User: Which surface does this nanobody cover on its target, a DUF4440 domain-containing protein from Pseudomonadota?

Target: MHTKALLDELVALETKLHQPSTRGDRQRLAALLHDDFREIGRSGLTYDRDQVLDALPREASPDAIHGDAFQLSLLADGLALLTYRSVRTDAQGITGSHTLRSSLWQRDTLGWRMRFHQGTPCAPFA

Starting nanobody: EVQLVESGGGLVQAGGSLRLFCAASGFTFSRAHMAWLRQAPGKRREWVALIASSGFTLYADSVKDRFTISRDNAKNTVSLQMNSLKPEDTAIYFCARLLPFDQYLWGQGTQVTVSS

In silico complex, binder last:
Amino acid sequence: MHTKALLDELVALETKLHQPSTRGDRQRLAALLHDDFREIGRSGLTYDRDQVLDALPREASPDAIHGDAFQLSLLADGLALLTYRSVRTDAQGITGSHTLRSSLWQRDTLGWRMRFHQGTPCAPFA
Amino acid sequence: EVQLVESGGGLVQAGGSLRLFCAASGFTFSRAHMAWLRQAPGKRREWVALIASSGFTLYADSVKDRFTISRDNAKNTVSLQMNSLKPEDTAIYFCARLLPFDQYLWGQGTQVTVSS
Repeated sequence: MHTKALLDELVALETKLHQPSTRGDRQRLAALLHDDFREIGRSGLTYDRDQVLDALPREASPDAIHGDAFQLSLLADGLALLTYRSVRTDAQGITGSHTLRSSLWQRDTLGWRMRFHQGTPCAPFA
Repeated sequence: EVQLVESGGGLVQAGGSLRLFCAASGFTFSRAHMAWLRQAPGKRREWVALIASSGFTLYADSVKDRFTISRDNAKNTVSLQMNSLKPEDTAIYFCARLLPFDQYLWGQGTQVTVSS
């Protein structure tokens, strides 16, 4: 497996998940999240898959998360760590909430699904 | 439809106390993480306190030991007891629901003014 091709694929999936149109669509969210998905948010509070699927489609914000500086580590066959940095952009185009992020992606018979996500607040990027 | 409605703000003398309330509807409150934010004139909106669905609480250093966040899952309310108020606490206070992937929603806010 070529790591660049996998990087591009996982970046596309990660980017899709951060879009308001995806977060507002329960079926699209469910397709991207592993059954055992968990998240630690910027606040230090945790969420599971049911909390994401029950909340975000009804409560989706128009804000988007924009990421760059993606790096891939293939930890095992079908298990990849993706790290990157991000900012939030609101509906008026104002940016903030600089974050360092990590995602664990796991492949199964249904494709690649996010198993774990964590965001850590940080200073604006240089 | 998700709604967060703050109340209990007002004018108070320095050293005094106020209790803010937030009525929440449109979501499963008992599973929600909630917070209070505030925005002072000319400043960015900042977090003040949060309370997890589990009851775990965390406070900004500037309000620690003076403010107490609590929740009533039977009434779908979050409250903020503010003691030993200072002029620096003057702000619009917002109730917020914390959501996955660093999303959150907040209400219209309630004004707190602390006079010296």

Advisor: It lies across strands, helices and loops, mostly using CDR3. The target offers nonpolar side chains such as Phe37, Leu45, Tyr47 and Val52, alongside charged ones such as Arg23, Glu39 and Arg101. Structures and binding effects here are all computed by a model, not measured. Numbering is sequential along each chain, with no antibody scheme. Each round mutates the running best and is compared with it.

User: What does L58R+L98E+P100W do?

Advisor: It gives a predicted gain and becomes the running best. In CDR3, Pro100 touched the target's Tyr47, Val52 and Leu56; the larger Trp100 keeps the first two and reaches Arg23, Leu29, Phe37 and Glu39, plausibly filling a largely nonpolar space. Glu98 turns glancing contacts into hydrogen bonds with target Ser43 and Tyr47, and CDR2's Arg58 newly bonds to the Ser43 backbone. Any of these could contribute.

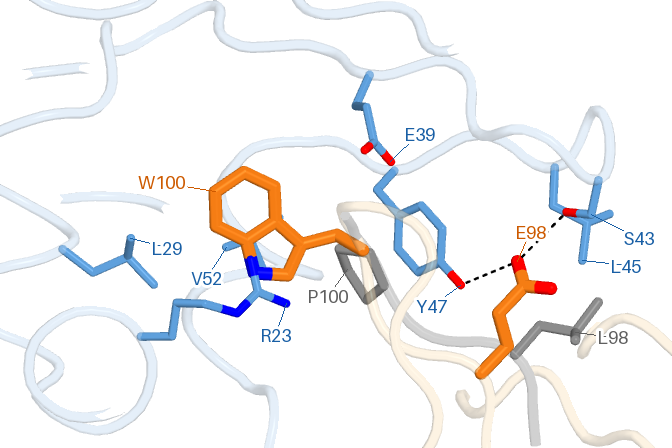
P100W and L98E near target Arg23, Ser43 and Tyr47, with old side chains gray, new ones orange and target residues blue. Each close-up shows one of several predicted models, with close polar atoms joined by dashes; the text goes by what most predictions agree on, which may be fewer bonds.

User: And F27V+L99F+F101V?

Advisor: This is predicted to bind more weakly. Phe99 adds contact with target Ala55, Leu56 and Pro57, but Val101 keeps only Ile65, giving up His18, Arg101, His117 and backbone bonds to Glu39 and Arg88. That may outweigh the addition. Binder position 27 has no lasting contact either way.

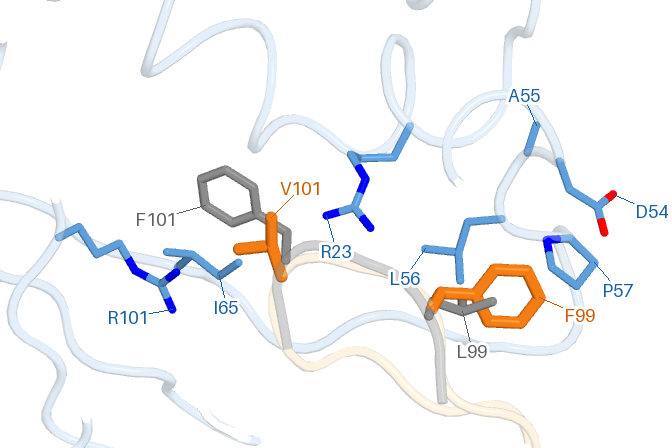
F101V and L99F near target Leu56, Ile65 and Arg101.

User: How about E98G+L99V+F101I?

Advisor: A predicted gain makes this the running best. Gly98 drops glutamate's hydrogen bonds, while Val99 makes a backbone bond to target Tyr47. Ile101 keeps the backbone bonds but loses the ring's packing, and binder Thr28 newly bonds to target Asp54. These trades don't clearly explain the gain.

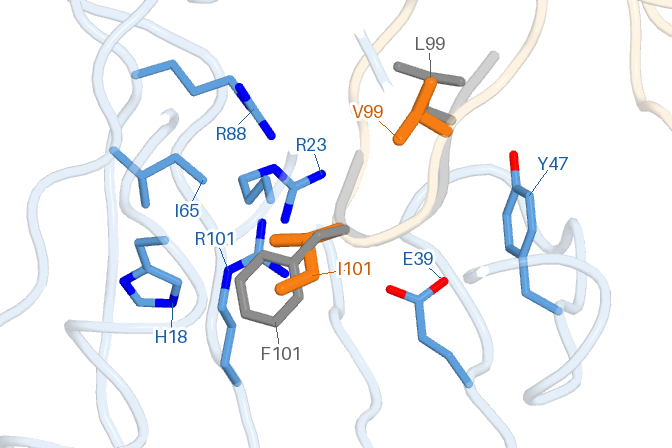
F101I and L99V near target Glu39, Tyr47 and Arg88.

User: What follows from G98E+W100P+I101F?

Advisor: A large predicted loss. Glu98 regains its hydrogen bonds and Phe101 nestles against target Phe37, Leu56, Met114 and His117. Pro100, however, loses tryptophan's contacts with Leu17, Arg23, Leu33 and Phe37, and phenylalanine apparently cannot compensate.

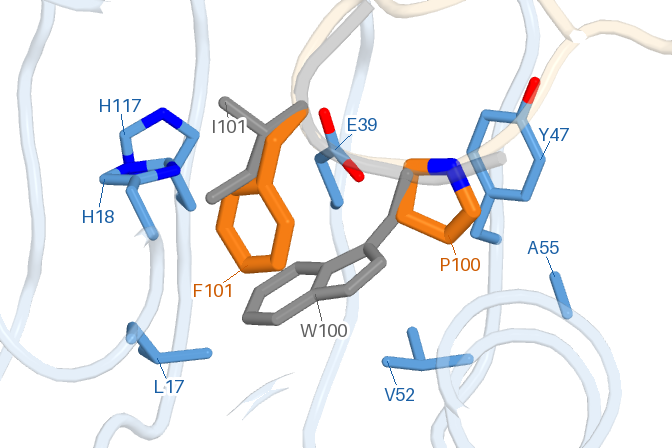
I101F and W100P near target Leu17, Tyr47 and His117.

User: And R58Q+D102L+L105F?

Advisor: The design is predicted to bind far more weakly, with no reliable placement on the target. Binder Arg58 had bonded to target Ser43, and Leu105 had touched Pro57. Asp102 had bonded to the backbone of target Arg42 and formed a salt bridge with Arg101, which leucine cannot make.

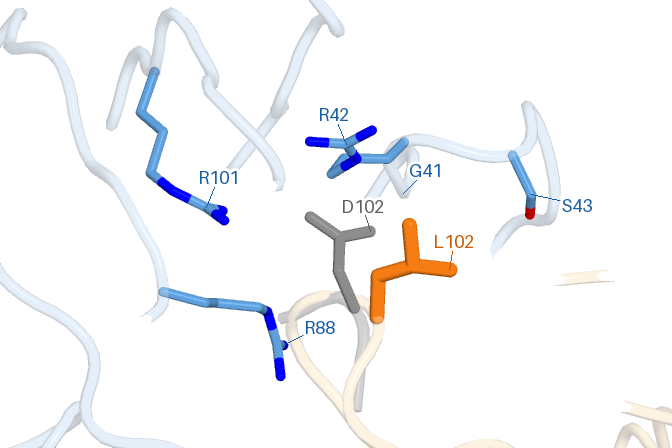
D102L near target Arg42, Arg88 and Arg101.

User: What about V99L+W100P+I101F?

Advisor: The predicted loss is large. Leu99 keeps the backbone bond to target Tyr47 and adds Glu59. Pro100 again abandons Leu17 and Phe37, while Phe101 moves against Phe37. Gly98 is retained here, so suspicion falls on the mutations shared with round 4.

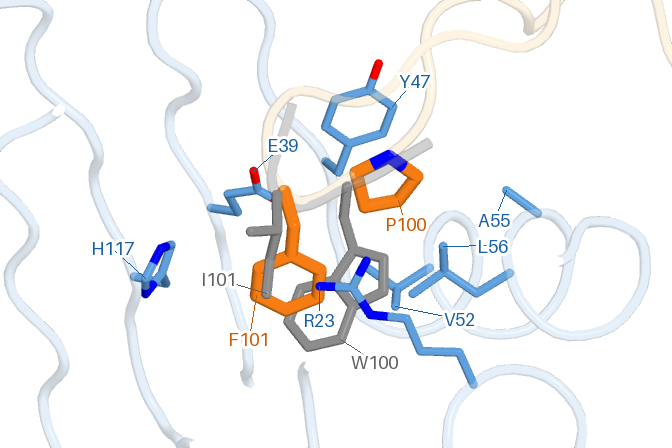
I101F and W100P near target Tyr47, Val52 and His117.

User: How does H33N+I101F+Q103S fare?

Advisor: It is predicted to bind more tightly and becomes the running best. With Trp100 present, Phe101 settles against target His18, Ile65, Arg101 and His117, suggesting that the two rings fill separate spaces. Ser103 keeps glutamine's hydrogen bond to Arg23 and adds Arg88. In CDR1, Asn33 preserves histidine's contacts with Leu45, Thr46 and Tyr47.

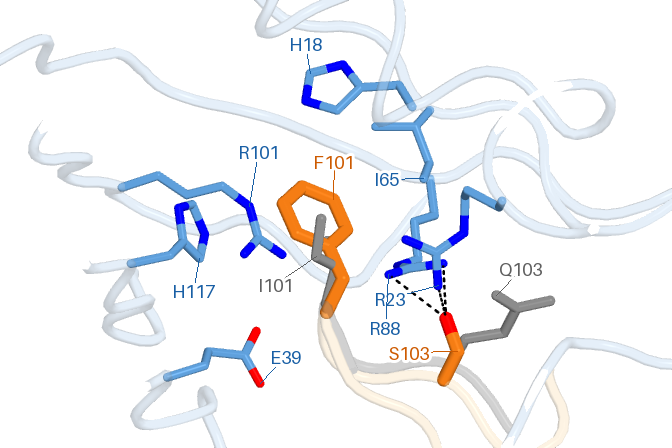
I101F and Q103S near target His18, Arg23 and Arg88.

User: And G98M+D102Q+Y104W?

Advisor: That brings a large predicted loss, and the complex cannot be modelled confidently. Binder Gly98 and Tyr104 only grazed the target, so added bulk may not fit. Gln102 can hydrogen-bond but lacks the charge that paired with target Arg101.

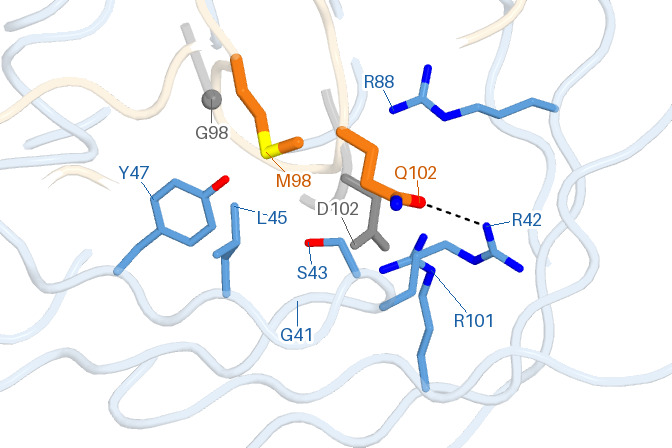
D102Q and G98M near target Arg42, Tyr47 and Arg101.

User: What does G98A+W100F+S103P do?

Advisor: Much weaker binding is predicted. Ala98 adds a backbone bond to target Tyr47, but the smaller ring of Phe100 loses Leu29, Tyr47 and Met114. Pro103 touches Arg23 and Arg88 without serine's hydrogen bonds. Either change could be costly.

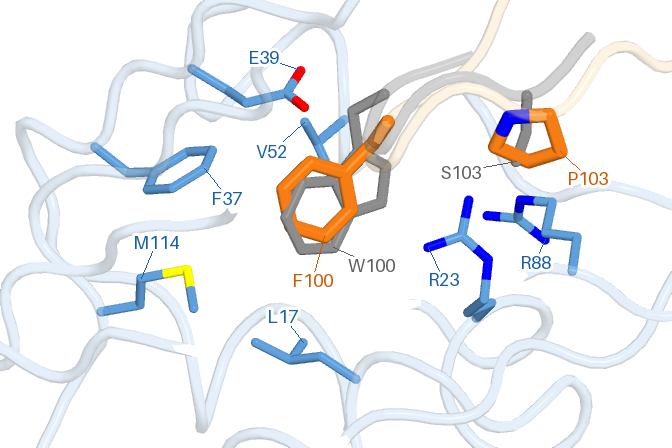
W100F and S103P near target Arg23, Phe37 and Met114.

User: How about R58Y+D102Y+Y104N?

Advisor: The predicted loss is large, with no trustworthy arrangement to inspect. Tyrosines replace both the arginine that bonded to target Ser43 and the aspartate paired with target Arg101. Binder Tyr104 had little contact to lose.

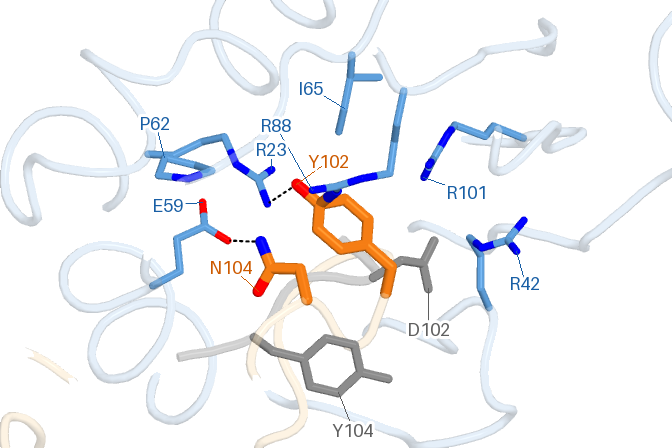
D102Y and Y104N near target Arg42, Arg88 and Arg101.

User: And F101L+D102I+Y104S?

Advisor: This is predicted to bind far more weakly, and its position is uncertain. Leu101 removes the ring lying by target His18 and His117, while Ile102 removes the salt bridge. Their effects cannot be separated from that of Ser104.

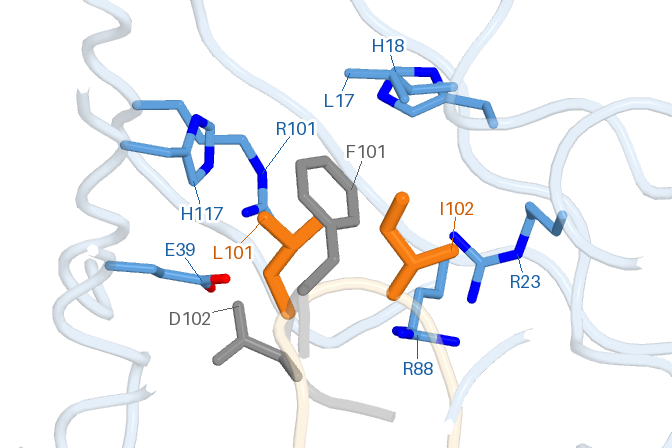
F101L and D102I near target His18, Arg101 and His117.

User: What happens with N33H+S103R+Y104S?

Advisor: A large predicted loss. Arg103 puts positive charge beside target Arg23 and Arg88, where serine made hydrogen bonds, so repulsion is a likely cause. His33 matches asparagine's contacts, and Ser104 loses tyrosine's faint touch on target Ser43 and Leu45.

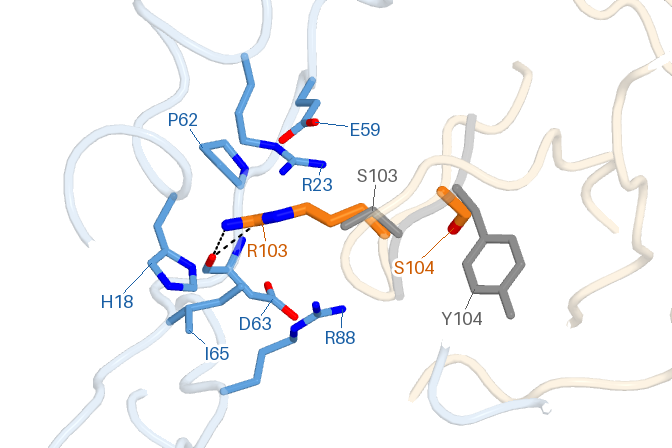
S103R and Y104S near target Arg23, Asp63 and Arg88.

User: And N33S+S53D+Y104F?

Advisor: Predicted binding is about unchanged, so the running best stays. Ser33 keeps target Leu45 but loses Thr46 and Tyr47, while CDR2's Asp53 gains a hydrogen bond to Gln51, perhaps offsetting that. Phe104 makes no lasting contact.

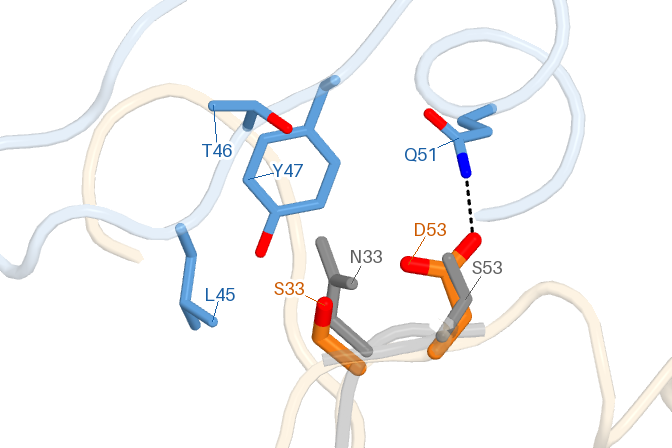
N33S and S53D near target Leu45, Thr46, Tyr47 and Gln51.

User: What about S53R+D102H+Y104L?

Advisor: It shows a large predicted loss and no dependable binding mode. Binder Ser53 and Tyr104 only brushed the target, and His102 lacks aspartate's negative charge. Every replacement of Asp102 so far has ended this way, though always alongside other mutations.

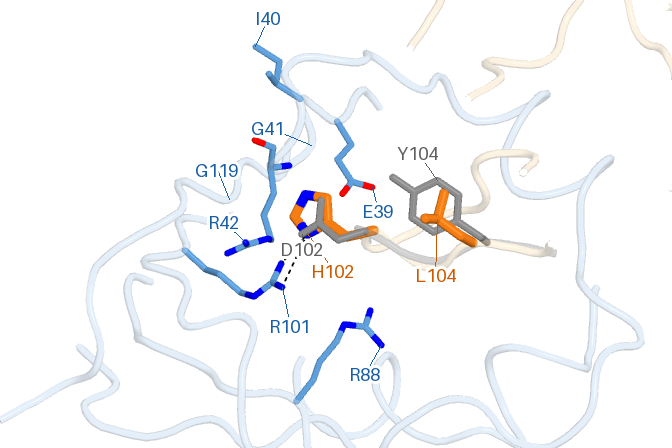
D102H and Y104L near target Glu39, Arg42 and Arg101.

User: How does N33I+F101Y+L105F fare?

Advisor: Far weaker binding is predicted, with the placement unresolved even though Asp102 remains. Tyrosine's hydroxyl might crowd the space by target His18, Ile33 has no polar side chain to offer the target's Thr46 backbone, and Phe105 adds bulk by Pro57. The cause is unclear.

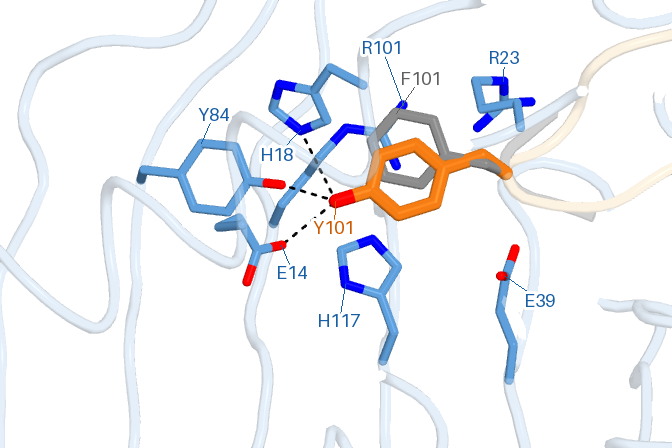
F101Y near target His18, Arg101 and His117.

User: And N33G+G98P+S103L?

Advisor: These mutations give a large predicted loss. Pro98 gains contact with target Leu45 and a backbone bond to Tyr47, but Gly33 sheds nearly all of asparagine's contacts. Leu103 touches Arg23 and Pro57 while forfeiting serine's hydrogen bonds, probably a poor trade beside arginines.

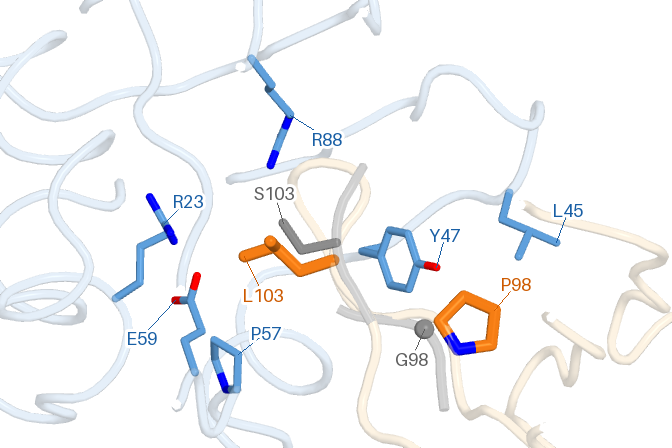
S103L and G98P near target Arg23, Tyr47 and Arg88.

User: What does L50F+R58K+L105E do?

Advisor: It is predicted to bind more weakly. Phe50 still touches target Ser43 and Leu45, and Lys58 keeps the bond to the Ser43 backbone but loses arginine's packing. Glu105 gives up Pro57 and forms a salt bridge with the target's own Arg58. The contacts don't readily explain the loss.

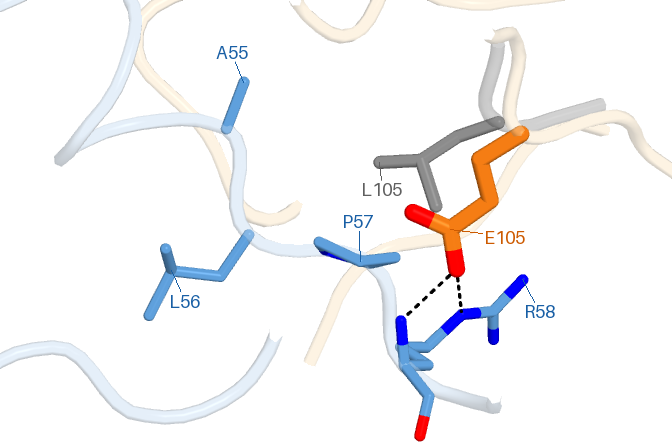
L105E near target Pro57 and Arg58.

User: And R31N+N33H+W100P?

Advisor: The result is a predicted loss. CDR1's Asn31 loses the backbone bond to target Gln51, and His33 preserves the existing contacts. Pro100 retains only Tyr47 and Val52 from tryptophan's broad footprint, consistent with the earlier returns to proline.

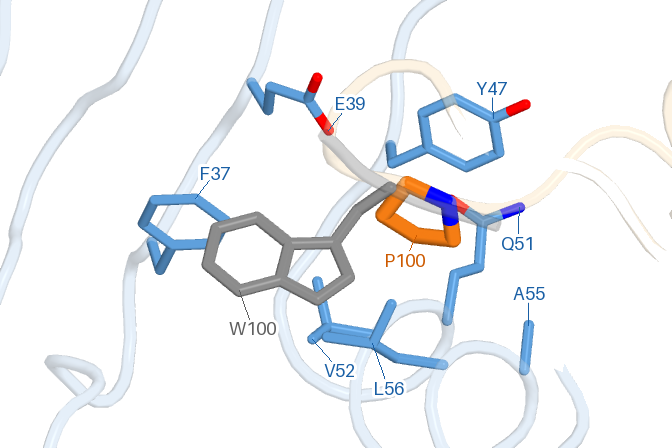
W100P near target Phe37, Tyr47 and Val52.

User: Which design comes out best overall?

Advisor: The one from round 7, predicted to bind far more tightly than the start, with a confidently modelled interface. Relative to the start, it carries H33N+L58R+L98G+L99V+P100W+Q103S.

Final nanobody: EVQLVESGGGLVQAGGSLRLFCAASGFTFSRANMAWLRQAPGKRREWVALIASSGFTRYADSVKDRFTISRDNAKNTVSLQMNSLKPEDTAIYFCARGVWFDSYLWGQGTQVTVSS

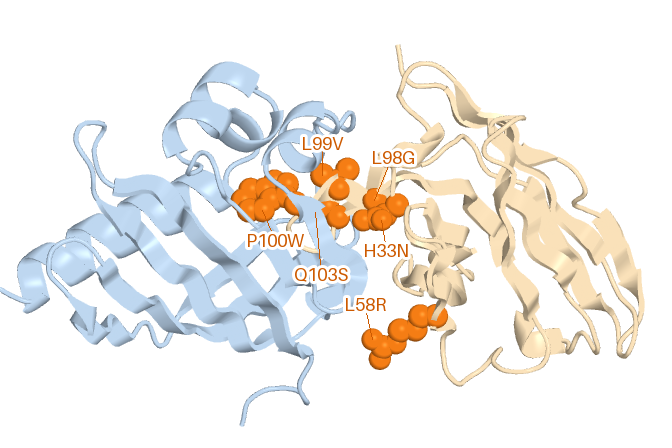
The final complex, with the target pale blue, the binder pale orange and side chains that differ from the start as orange spheres.

User: What does this target want from a binder?

Advisor: The predictions favor an interface carried by CDR3 positions 100 to 103, although no mutation is tested alone. They favor tryptophan at 100, against target Leu17, Leu29, Phe37 and Met114, and phenylalanine at 101, by His18 and His117, though isoleucine there also appears in a predicted gain. Aspartate suits 102, pairing with target Arg101, and a small polar serine suits 103, between Arg23 and Arg88.

Around that core, they favor binder Gly98 and Val99 by target Tyr47, Asn33 by Thr46, Arg58 by Ser43 and Leu105 by Pro57. They argue against shrinking Trp100, removing the charge at 102, or placing a positive or nonpolar side chain at 103.